# Mutating a nanobody against an Acidobacteriota glutaredoxin family protein

Target, a glutaredoxin family protein from Acidobacteriota bacterium: MDKVKVYGADWCGDTKRTLKYLDNLGVAYDYINVEQDEQASEWVKQQNDGKERKPTVKVGEHVLSVPSDQELESALRAEGALKA

Starting nanobody, numbered sequentially: QVQLVESGGGSVQAGGSLRLSCAASGNTFSILFMGWFRQAPGKEREGVAALNTITGTTYYADSVKGRFTVSLDNAKNTVYLQMNSLKPEDTALYYCAASRRGGYDLLDSPGLYNYWGQGTQVTVSA

Folding the sequences together gives this model.
Amino acid sequence: MDKVKVYGADWCGDTKRTLKYLDNLGVAYDYINVEQDEQASEWVKQQNDGKERKPTVKVGEHVLSVPSDQELESALRAEGALKA
Amino acid sequence: QVQLVESGGGSVQAGGSLRLSCAASGNTFSILFMGWFRQAPGKEREGVAALNTITGTTYYADSVKGRFTVSLDNAKNTVYLQMNSLKPEDTALYYCAASRRGGYDLLDSPGLYNYWGQGTQVTVSA
Repeated sequence: MDKVKVYGADWCGDTKRTLKYLDNLGVAYDYINVEQDEQASEWVKQQNDGKERKPTVKVGEHVLSVPSDQELESALRAEGALKA
Repeated sequence: QVQLVESGGGSVQAGGSLRLSCAASGNTFSILFMGWFRQAPGKEREGVAALNTITGTTYYADSVKGRFTVSLDNAKNTVYLQMNSLKPEDTALYYCAASRRGGYDLLDSPGLYNYWGQGTQVTVSA
């Protein structure tokens, strides 16, 4: 599994929670600020019934809308981003 | 493009303090982490402290915990390293670094950092 992408906003508490969780796990990821990237914002809306839900996290083929840490961990394990 | 300019280096007696600054300019909205690395002659570059610019979470090498504090002034796009209780072994060239990405071992993986300053010398005399 190559990359994890977090689409969010700097002010968003759920975005911050998700970034902190990934940082604590040591998982490599790209962070995309949807307020700085119109194409990313539109893509996020397309994934969420027209709503710009933050964060939206792409893990391989999985797209998660405002996931809990447990939901994110499950997706990371399914895509092989967490070893063992 | 991001440019990093360090300042605040110098010479100090053991037990003293110094405050390093790193001013970031350019497309700084893409920066996720900012950190400080140091390199003494004949040694590998080592991570000292890092900060996630979005979450505010800070990370420190064991050798500096309790003595050094990293902080961010978002209004000035400036990261500081407050160095207290300095020891001769802290003598090194200190580099500011910035990354667009999160990853493994933030202090042990200088290759994760996309941008680097030129360094500022810190010398701590006995």

All structures and binding outcomes here were predicted computationally, and none was measured.

## Round 1: F29S and G102P

The F29S/G102P variant was predicted to be a far worse binder than the starting reference. In the nanobody's CDR1, Phe29 had rested against target Gln36, while Gly102 in CDR3 had shared a backbone hydrogen bond with target Tyr29. The variant had no reliable pose, but serine offers less packing surface, and proline restricts the backbone and lacks an amide hydrogen, so either could have hurt.

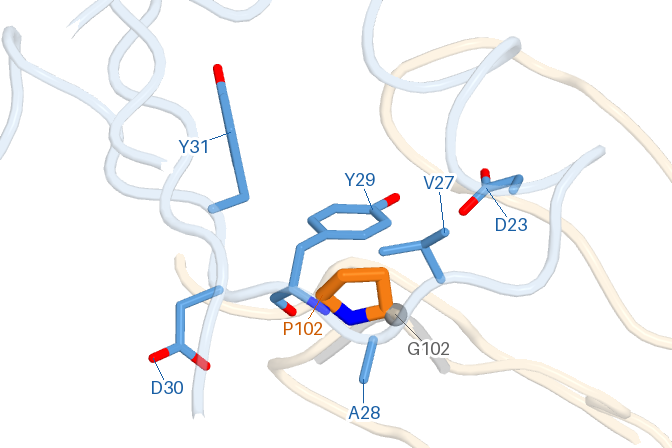
G102P overlaid on the reference pose near target Tyr29 and Asp30, with the old side chain gray, the new one orange and target residues blue. These views use one predicted model apiece and draw its polar contacts as dashes; the description keeps to bonds found in a majority of the models.

## Round 2: Y59L and G103Q

With Y59L and G103Q, the modelled nanobody associated less readily than the reference. Its Tyr59 (CDR2) had only grazed target Asp23, and its Gly103 (CDR3) had skimmed the target's Gly26–Ala28 loop. No dependable binding mode emerged, and such light contacts did not explain the loss.

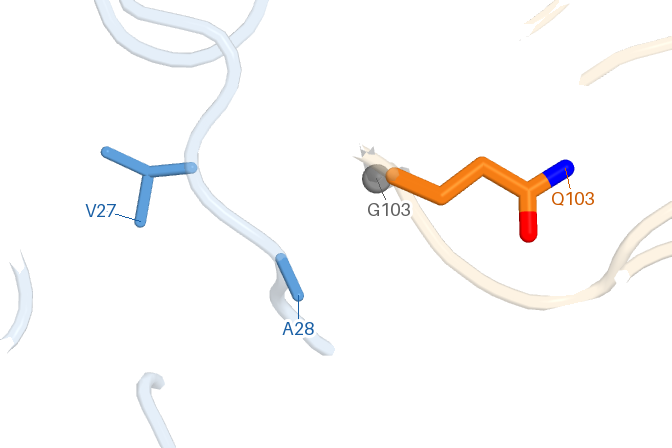
G103Q beside target Val27 and Ala28.

## Round 3: Y59D and G102F

After Y59D and G102F, predicted binding dropped sharply, and the complex could not be modelled with confidence. Aspartate at binder position 59 would bring a negative charge toward target Asp23. Phenylalanine at 102 would add a large ring where the two backbones had met, so repulsion and crowding were both plausible.

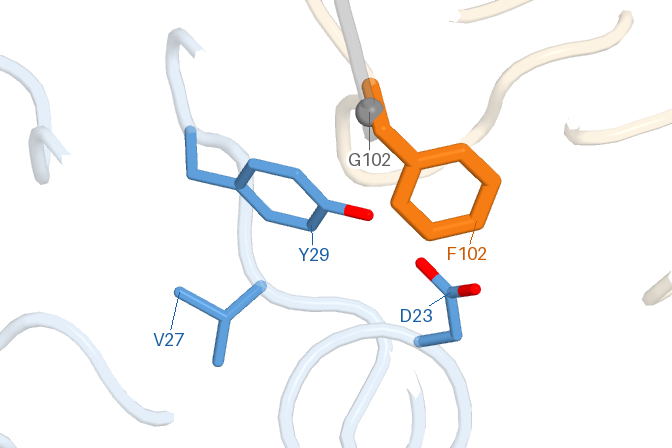
G102F with target Asp23, Val27 and Tyr29.

## Round 4: F33Y and D105N

Next came F33Y and D105N, and computed affinity improved greatly, making this the new reference. The binder's Phe33 (CDR1) had packed against Asp23 on the target's helix. Tyr33 kept that packing and added a hydrogen bond, as its hydroxyl suits a carboxylate partner.

That bond was the likeliest source of the gain, although D105N was not tested separately. Neither residue at CDR3 position 105 touched the target consistently. The improvement came despite the loss of a salt bridge between binder Arg101 and target Asp30.

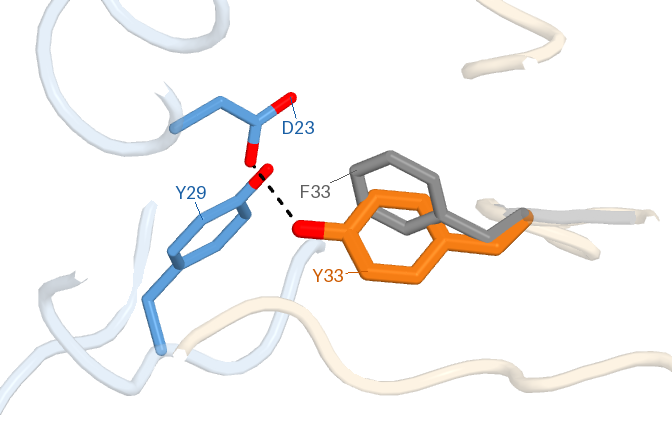
F33Y beside target Asp23 and Tyr29.

## Round 5: S99A and Y104S

The predicted effect of S99A and Y104S was to improve binding, and both were carried forward. CDR3 position 99 had no lasting target contact before or after. Binder Tyr104 had brushed target Gly26, Val27 and Ala28, whereas Ser104 brushed only Gly26. Binder Arg101 also regained its salt bridge with target Asp30, so the smaller side chains may have let CDR3 settle more favorably.

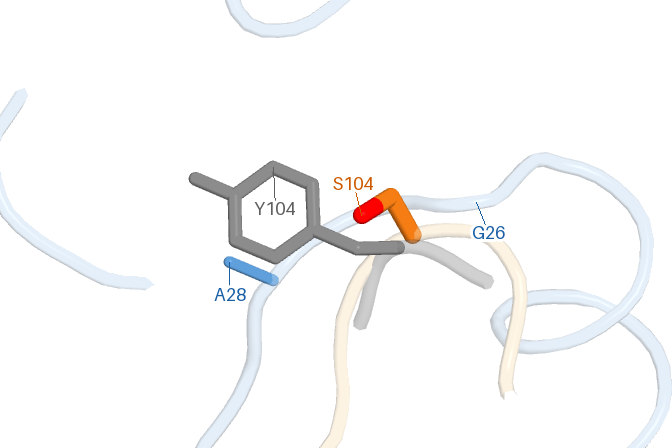
Y104S near target Gly26 and Ala28.

## Round 6: R101E and G103L

R101E with G103L was computed to be strongly destabilizing for binding. The nanobody's Arg101 had paired with target Asp30 while sitting near the like-charged Lys3. Glu101 reversed this, bridging to Lys3 but lying close to Asp30, so it merely moved the charge conflict. Binder Leu103 lost glycine's light contact with target Gly26–Tyr29. A new hydrogen bond from binder Tyr33 to target Tyr29 evidently did not compensate.

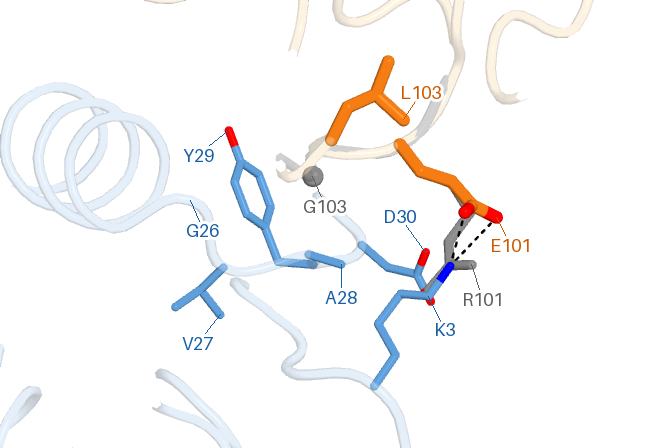
R101E and G103L with target Lys3, Asp30 and Gly26–Tyr29.

## Round 7: N52R and R101N

The N52R/R101N variant was a much poorer binder than the reference in the prediction, with no trustworthy pose. Asn52 in CDR2 had hydrogen-bonded to target Asp23. Arginine complements that charge, but may have been too long for a spot that fitted a short amide. Binder Asn101, meanwhile, had no charge with which to pair with target Asp30.

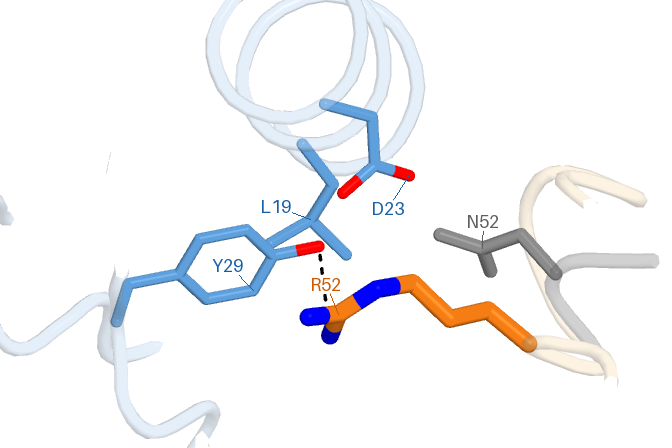
N52R among target Leu19, Asp23 and Tyr29.

## Round 8: Y33W and G102A

Carrying Y33W and G102A, the nanobody was expected to associate far less readily. Its Trp33 still lay against target Asp23 but lost tyrosine's hydrogen bond. Its Ala102 kept the backbone bond to target Tyr29 and added packing there.

Binder Leu32 also gained contact with target Tyr31, and binder Tyr59 bonded to the backbone of target Asp23. These extra contacts did not rescue the design, perhaps because the Tyr33 hydroxyl or glycine's backbone freedom mattered more.

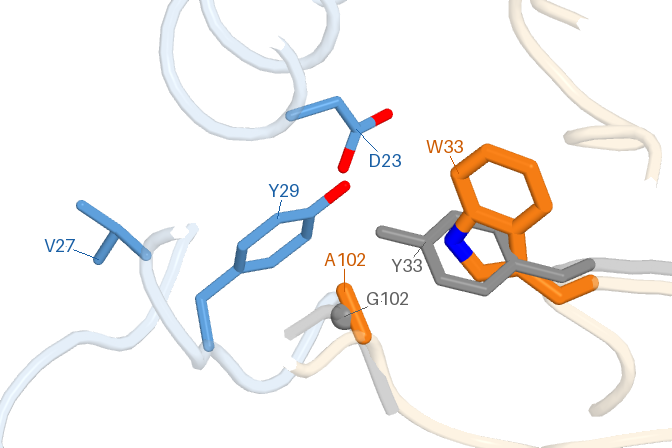
G102A and Y33W with target Asp23, Val27 and Tyr29.

## Round 9: Y33A and S104Y

Following Y33A and S104Y, modelled binding was greatly reduced. Binder Ala33 had no steady target contact, giving up both packing and hydrogen bonding at Asp23, which was probably the main cost. Binder Tyr104 only grazed target Gly26, as serine had.

The rest of the interface shifted, with binder Thr55 losing target Lys16 and binder Leu32 gaining target Tyr31. The nanobody's Asn52 and Gly103 backbone formed new hydrogen bonds to target Tyr29 and Asp23, respectively.

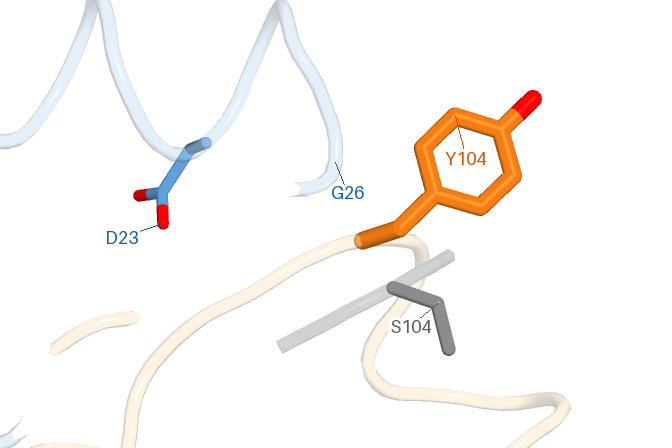
S104Y with target Asp23 and Gly26.

## Round 10: Y59W and D108T

Y59W and D108T raised the predicted affinity, and the variant became the reference. Binder Tyr59 had been at the fringe of target Asp23 and Asn24, while the broader Trp59 ring packed properly against Asp23. CDR3 position 108 made no steady contact either way, but binder Arg101 now also leaned on target Asp2. Better packing and one less negative charge near an acidic surface could each have helped.

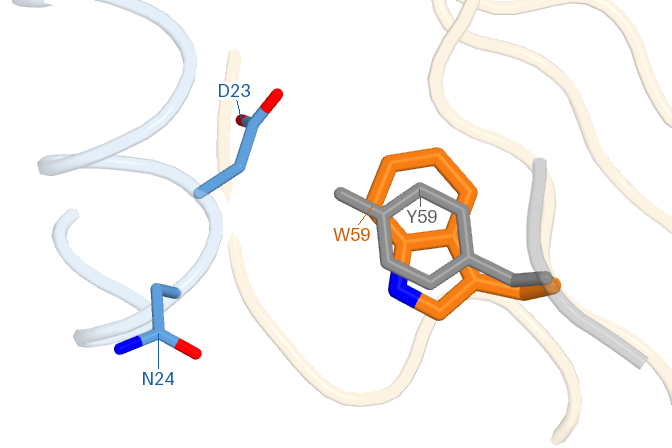
Y59W beside target Asp23 and Asn24.

## Round 11: F29L and R101N

What F29L and R101N did to computed binding was reduce it. Binder Leu29 still packed against target Gln36, as phenylalanine had. In the reference, binder Arg101 had formed salt bridges with both target Asp2 and Asp30, whereas Asn101 only brushed Lys3, Tyr29 and Asp30. The lost charge pairs were the more visible change, though leucine's smaller surface may also have contributed.

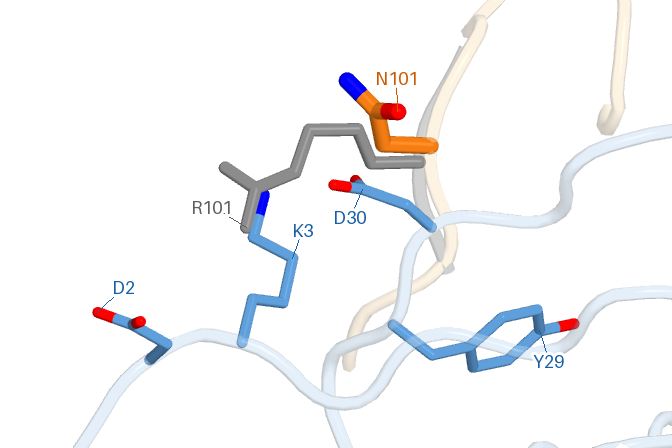
R101N with target Asp2, Lys3, Tyr29 and Asp30.

## Round 12: L32K and G103A

L32K with G103A proved heavily destabilizing for predicted binding and left no credible pose. Leu32 in CDR1 had rested on target Tyr29, and lysine would put a charge into that nonpolar contact. Alanine at binder position 103 might also have crowded the target's Gly26–Ala28 loop or constrained CDR3.

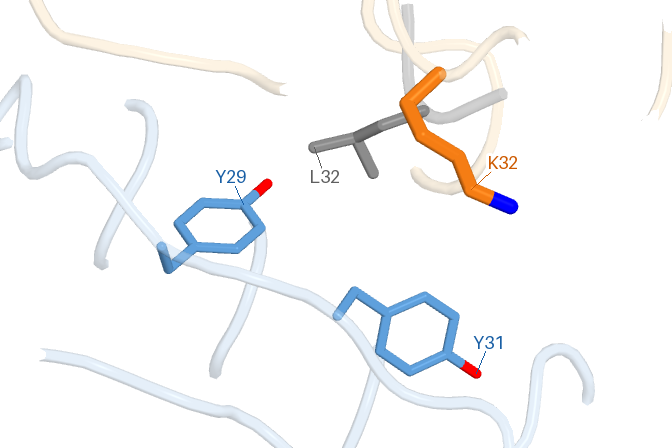
L32K near target Tyr29 and Tyr31.

## Round 13: N52D and S104I

The N52D/S104I variant was modelled as a far weaker binder, again without a settled pose. Aspartate at binder position 52 would replace a hydrogen-bond donor with a negative charge next to target Asp23, a likely source of repulsion. Branched isoleucine may also have fitted poorly where binder Ser104 had nestled against target Gly26.

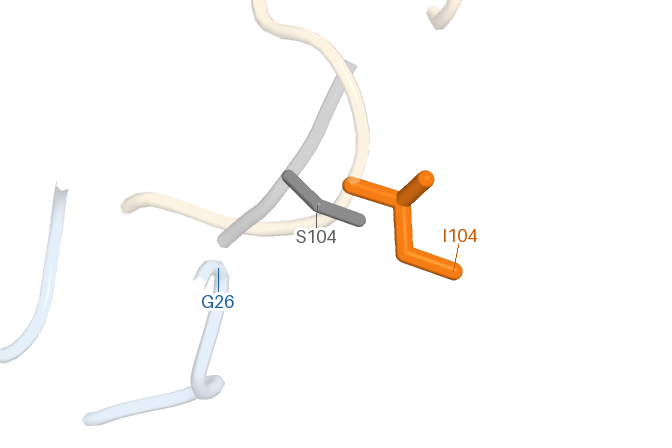
S104I overlaid on the reference pose beside target Gly26.

## Round 14: G102F and G103S

With G102F and G103S, the nanobody was predicted to associate much less readily, and its placement was uncertain. Its two glycines had bonded to the backbone of target Tyr29 and skimmed Gly26–Ala28. Adding side chains plausibly obstructed that close approach.

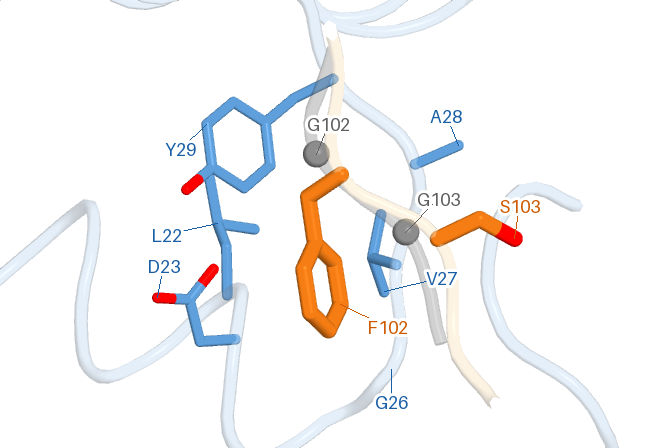
G102F and G103S with target Leu22, Asp23 and Gly26–Tyr29.

## Round 15: W59K and G102F

Expected binding fell steeply after W59K and G102F, with no convincing complex. Binder Lys59 could in principle attract target Asp23, but it gave up tryptophan's flat packing surface. Since every variant with binder Phe102 had fared badly, this said little about lysine itself.

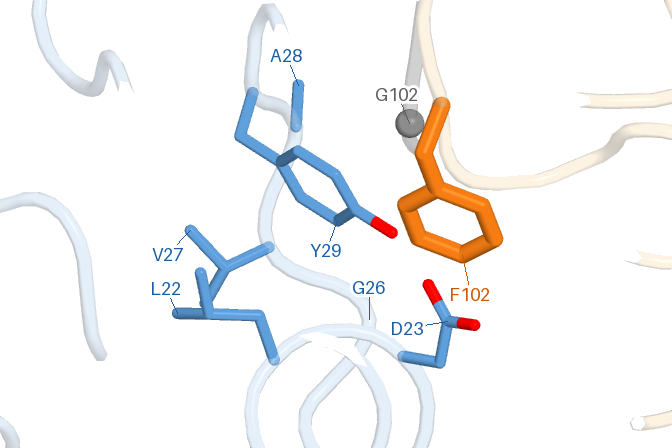
G102F with target Leu22, Asp23, Val27 and Tyr29.

## Round 16: R101Q and S104R

R101Q and S104R left predicted affinity about the same, and the reference was kept. Binder Gln101 lost the salt bridges to target Asp2 and Asp30, only grazing Lys3, Tyr29 and Asp30. Binder Arg104 kept the packing on target Gly26 and added a hydrogen bond to the backbone of target Leu25. That bond, or the preserved net charge, may have offset the loss. Either way, the nanobody could do without Arg101 here and tolerate a long side chain at 104.

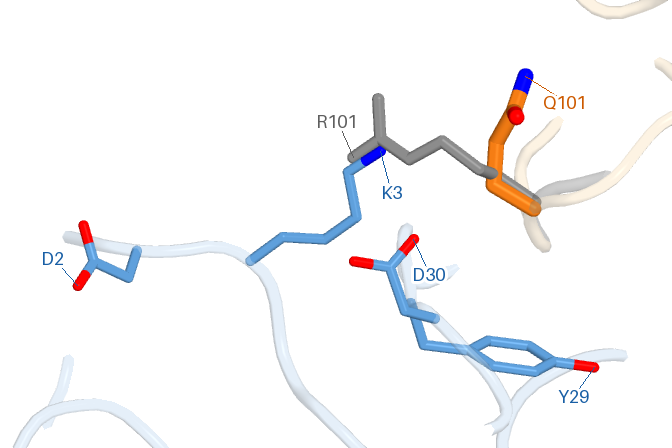
R101Q with target Asp2, Lys3, Tyr29 and Asp30.

## Round 17: L32I and S104Y

Together, L32I and S104Y weakened modelled binding. Binder Ile32 packed against target Tyr31 as well as Tyr29, and binder Tyr104 kept contact with target Gly26. However, binder Arg101 lost its packing and salt bridge with target Asp2 and came close to Lys3. The cost may therefore have been indirect, through a shift in CDR3.

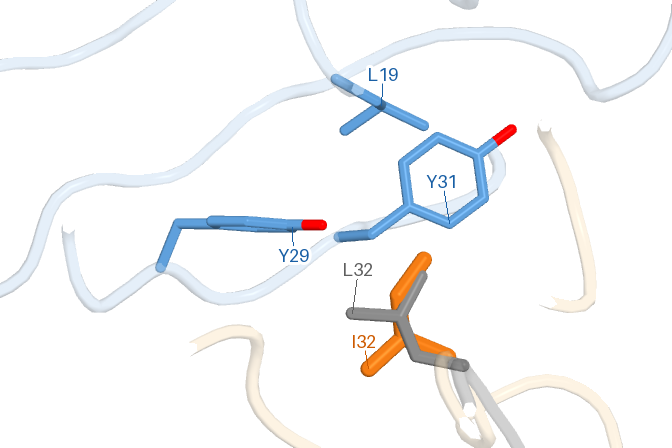
L32I with target Leu19, Tyr29 and Tyr31.

## The resulting design

The best design came from round 10 and carried F33Y, Y59W, S99A, Y104S, D105N and D108T. It was predicted to bind far better than the starting nanobody, with a confidently modelled interface.

Final sequence: QVQLVESGGGSVQAGGSLRLSCAASGNTFSILYMGWFRQAPGKEREGVAALNTITGTTWYADSVKGRFTVSLDNAKNTVYLQMNSLKPEDTALYYCAAARRGGSNLLTSPGLYNYWGQGTQVTVSA

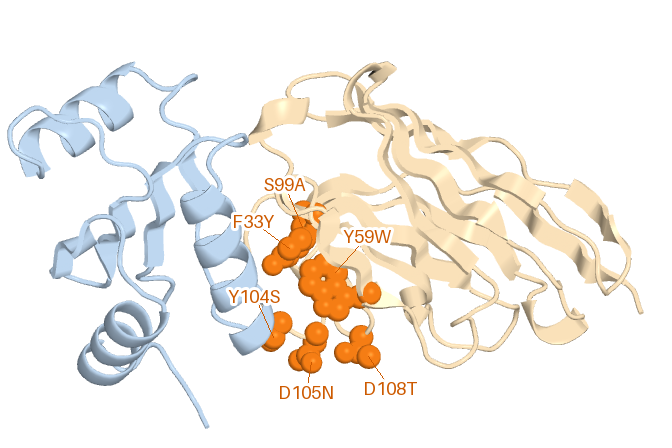
The final complex, with the target pale blue, the nanobody pale orange and side chains that differ from the start as orange spheres.

## What the predictions favor

Mutations always came in pairs, so these preferences are inferences. The predictions favor surrounding target Asp23 with neutral hydrogen-bond donors and aromatic rings, here binder Tyr33, Asn52 and Trp59. They also favor keeping glycines at binder positions 102 and 103, where CDR3 runs along the target and bonds to the Tyr29 backbone.

Nonpolar packing completes the interface, with binder Leu32 on target Tyr29 and binder Phe29 on target Gln36. Binder Ile54 meets target Asp10, Leu19 and Tyr31, and binder Thr55 meets target Lys16, Leu19 and Lys20, though neither was varied.

A positive charge in CDR3 appears useful, either as Arg101 facing target Asp2 and Asp30 or as Arg104 reaching the target's Leu25 backbone. With Arg101 present, serine is the favored choice at 104.

The predictions argue against acidic binder residues facing target Asp23 or Asp30, a charge at 32, bulky ring or branched side chains at 104, and replacing Tyr33, Asn52 or either of those glycines.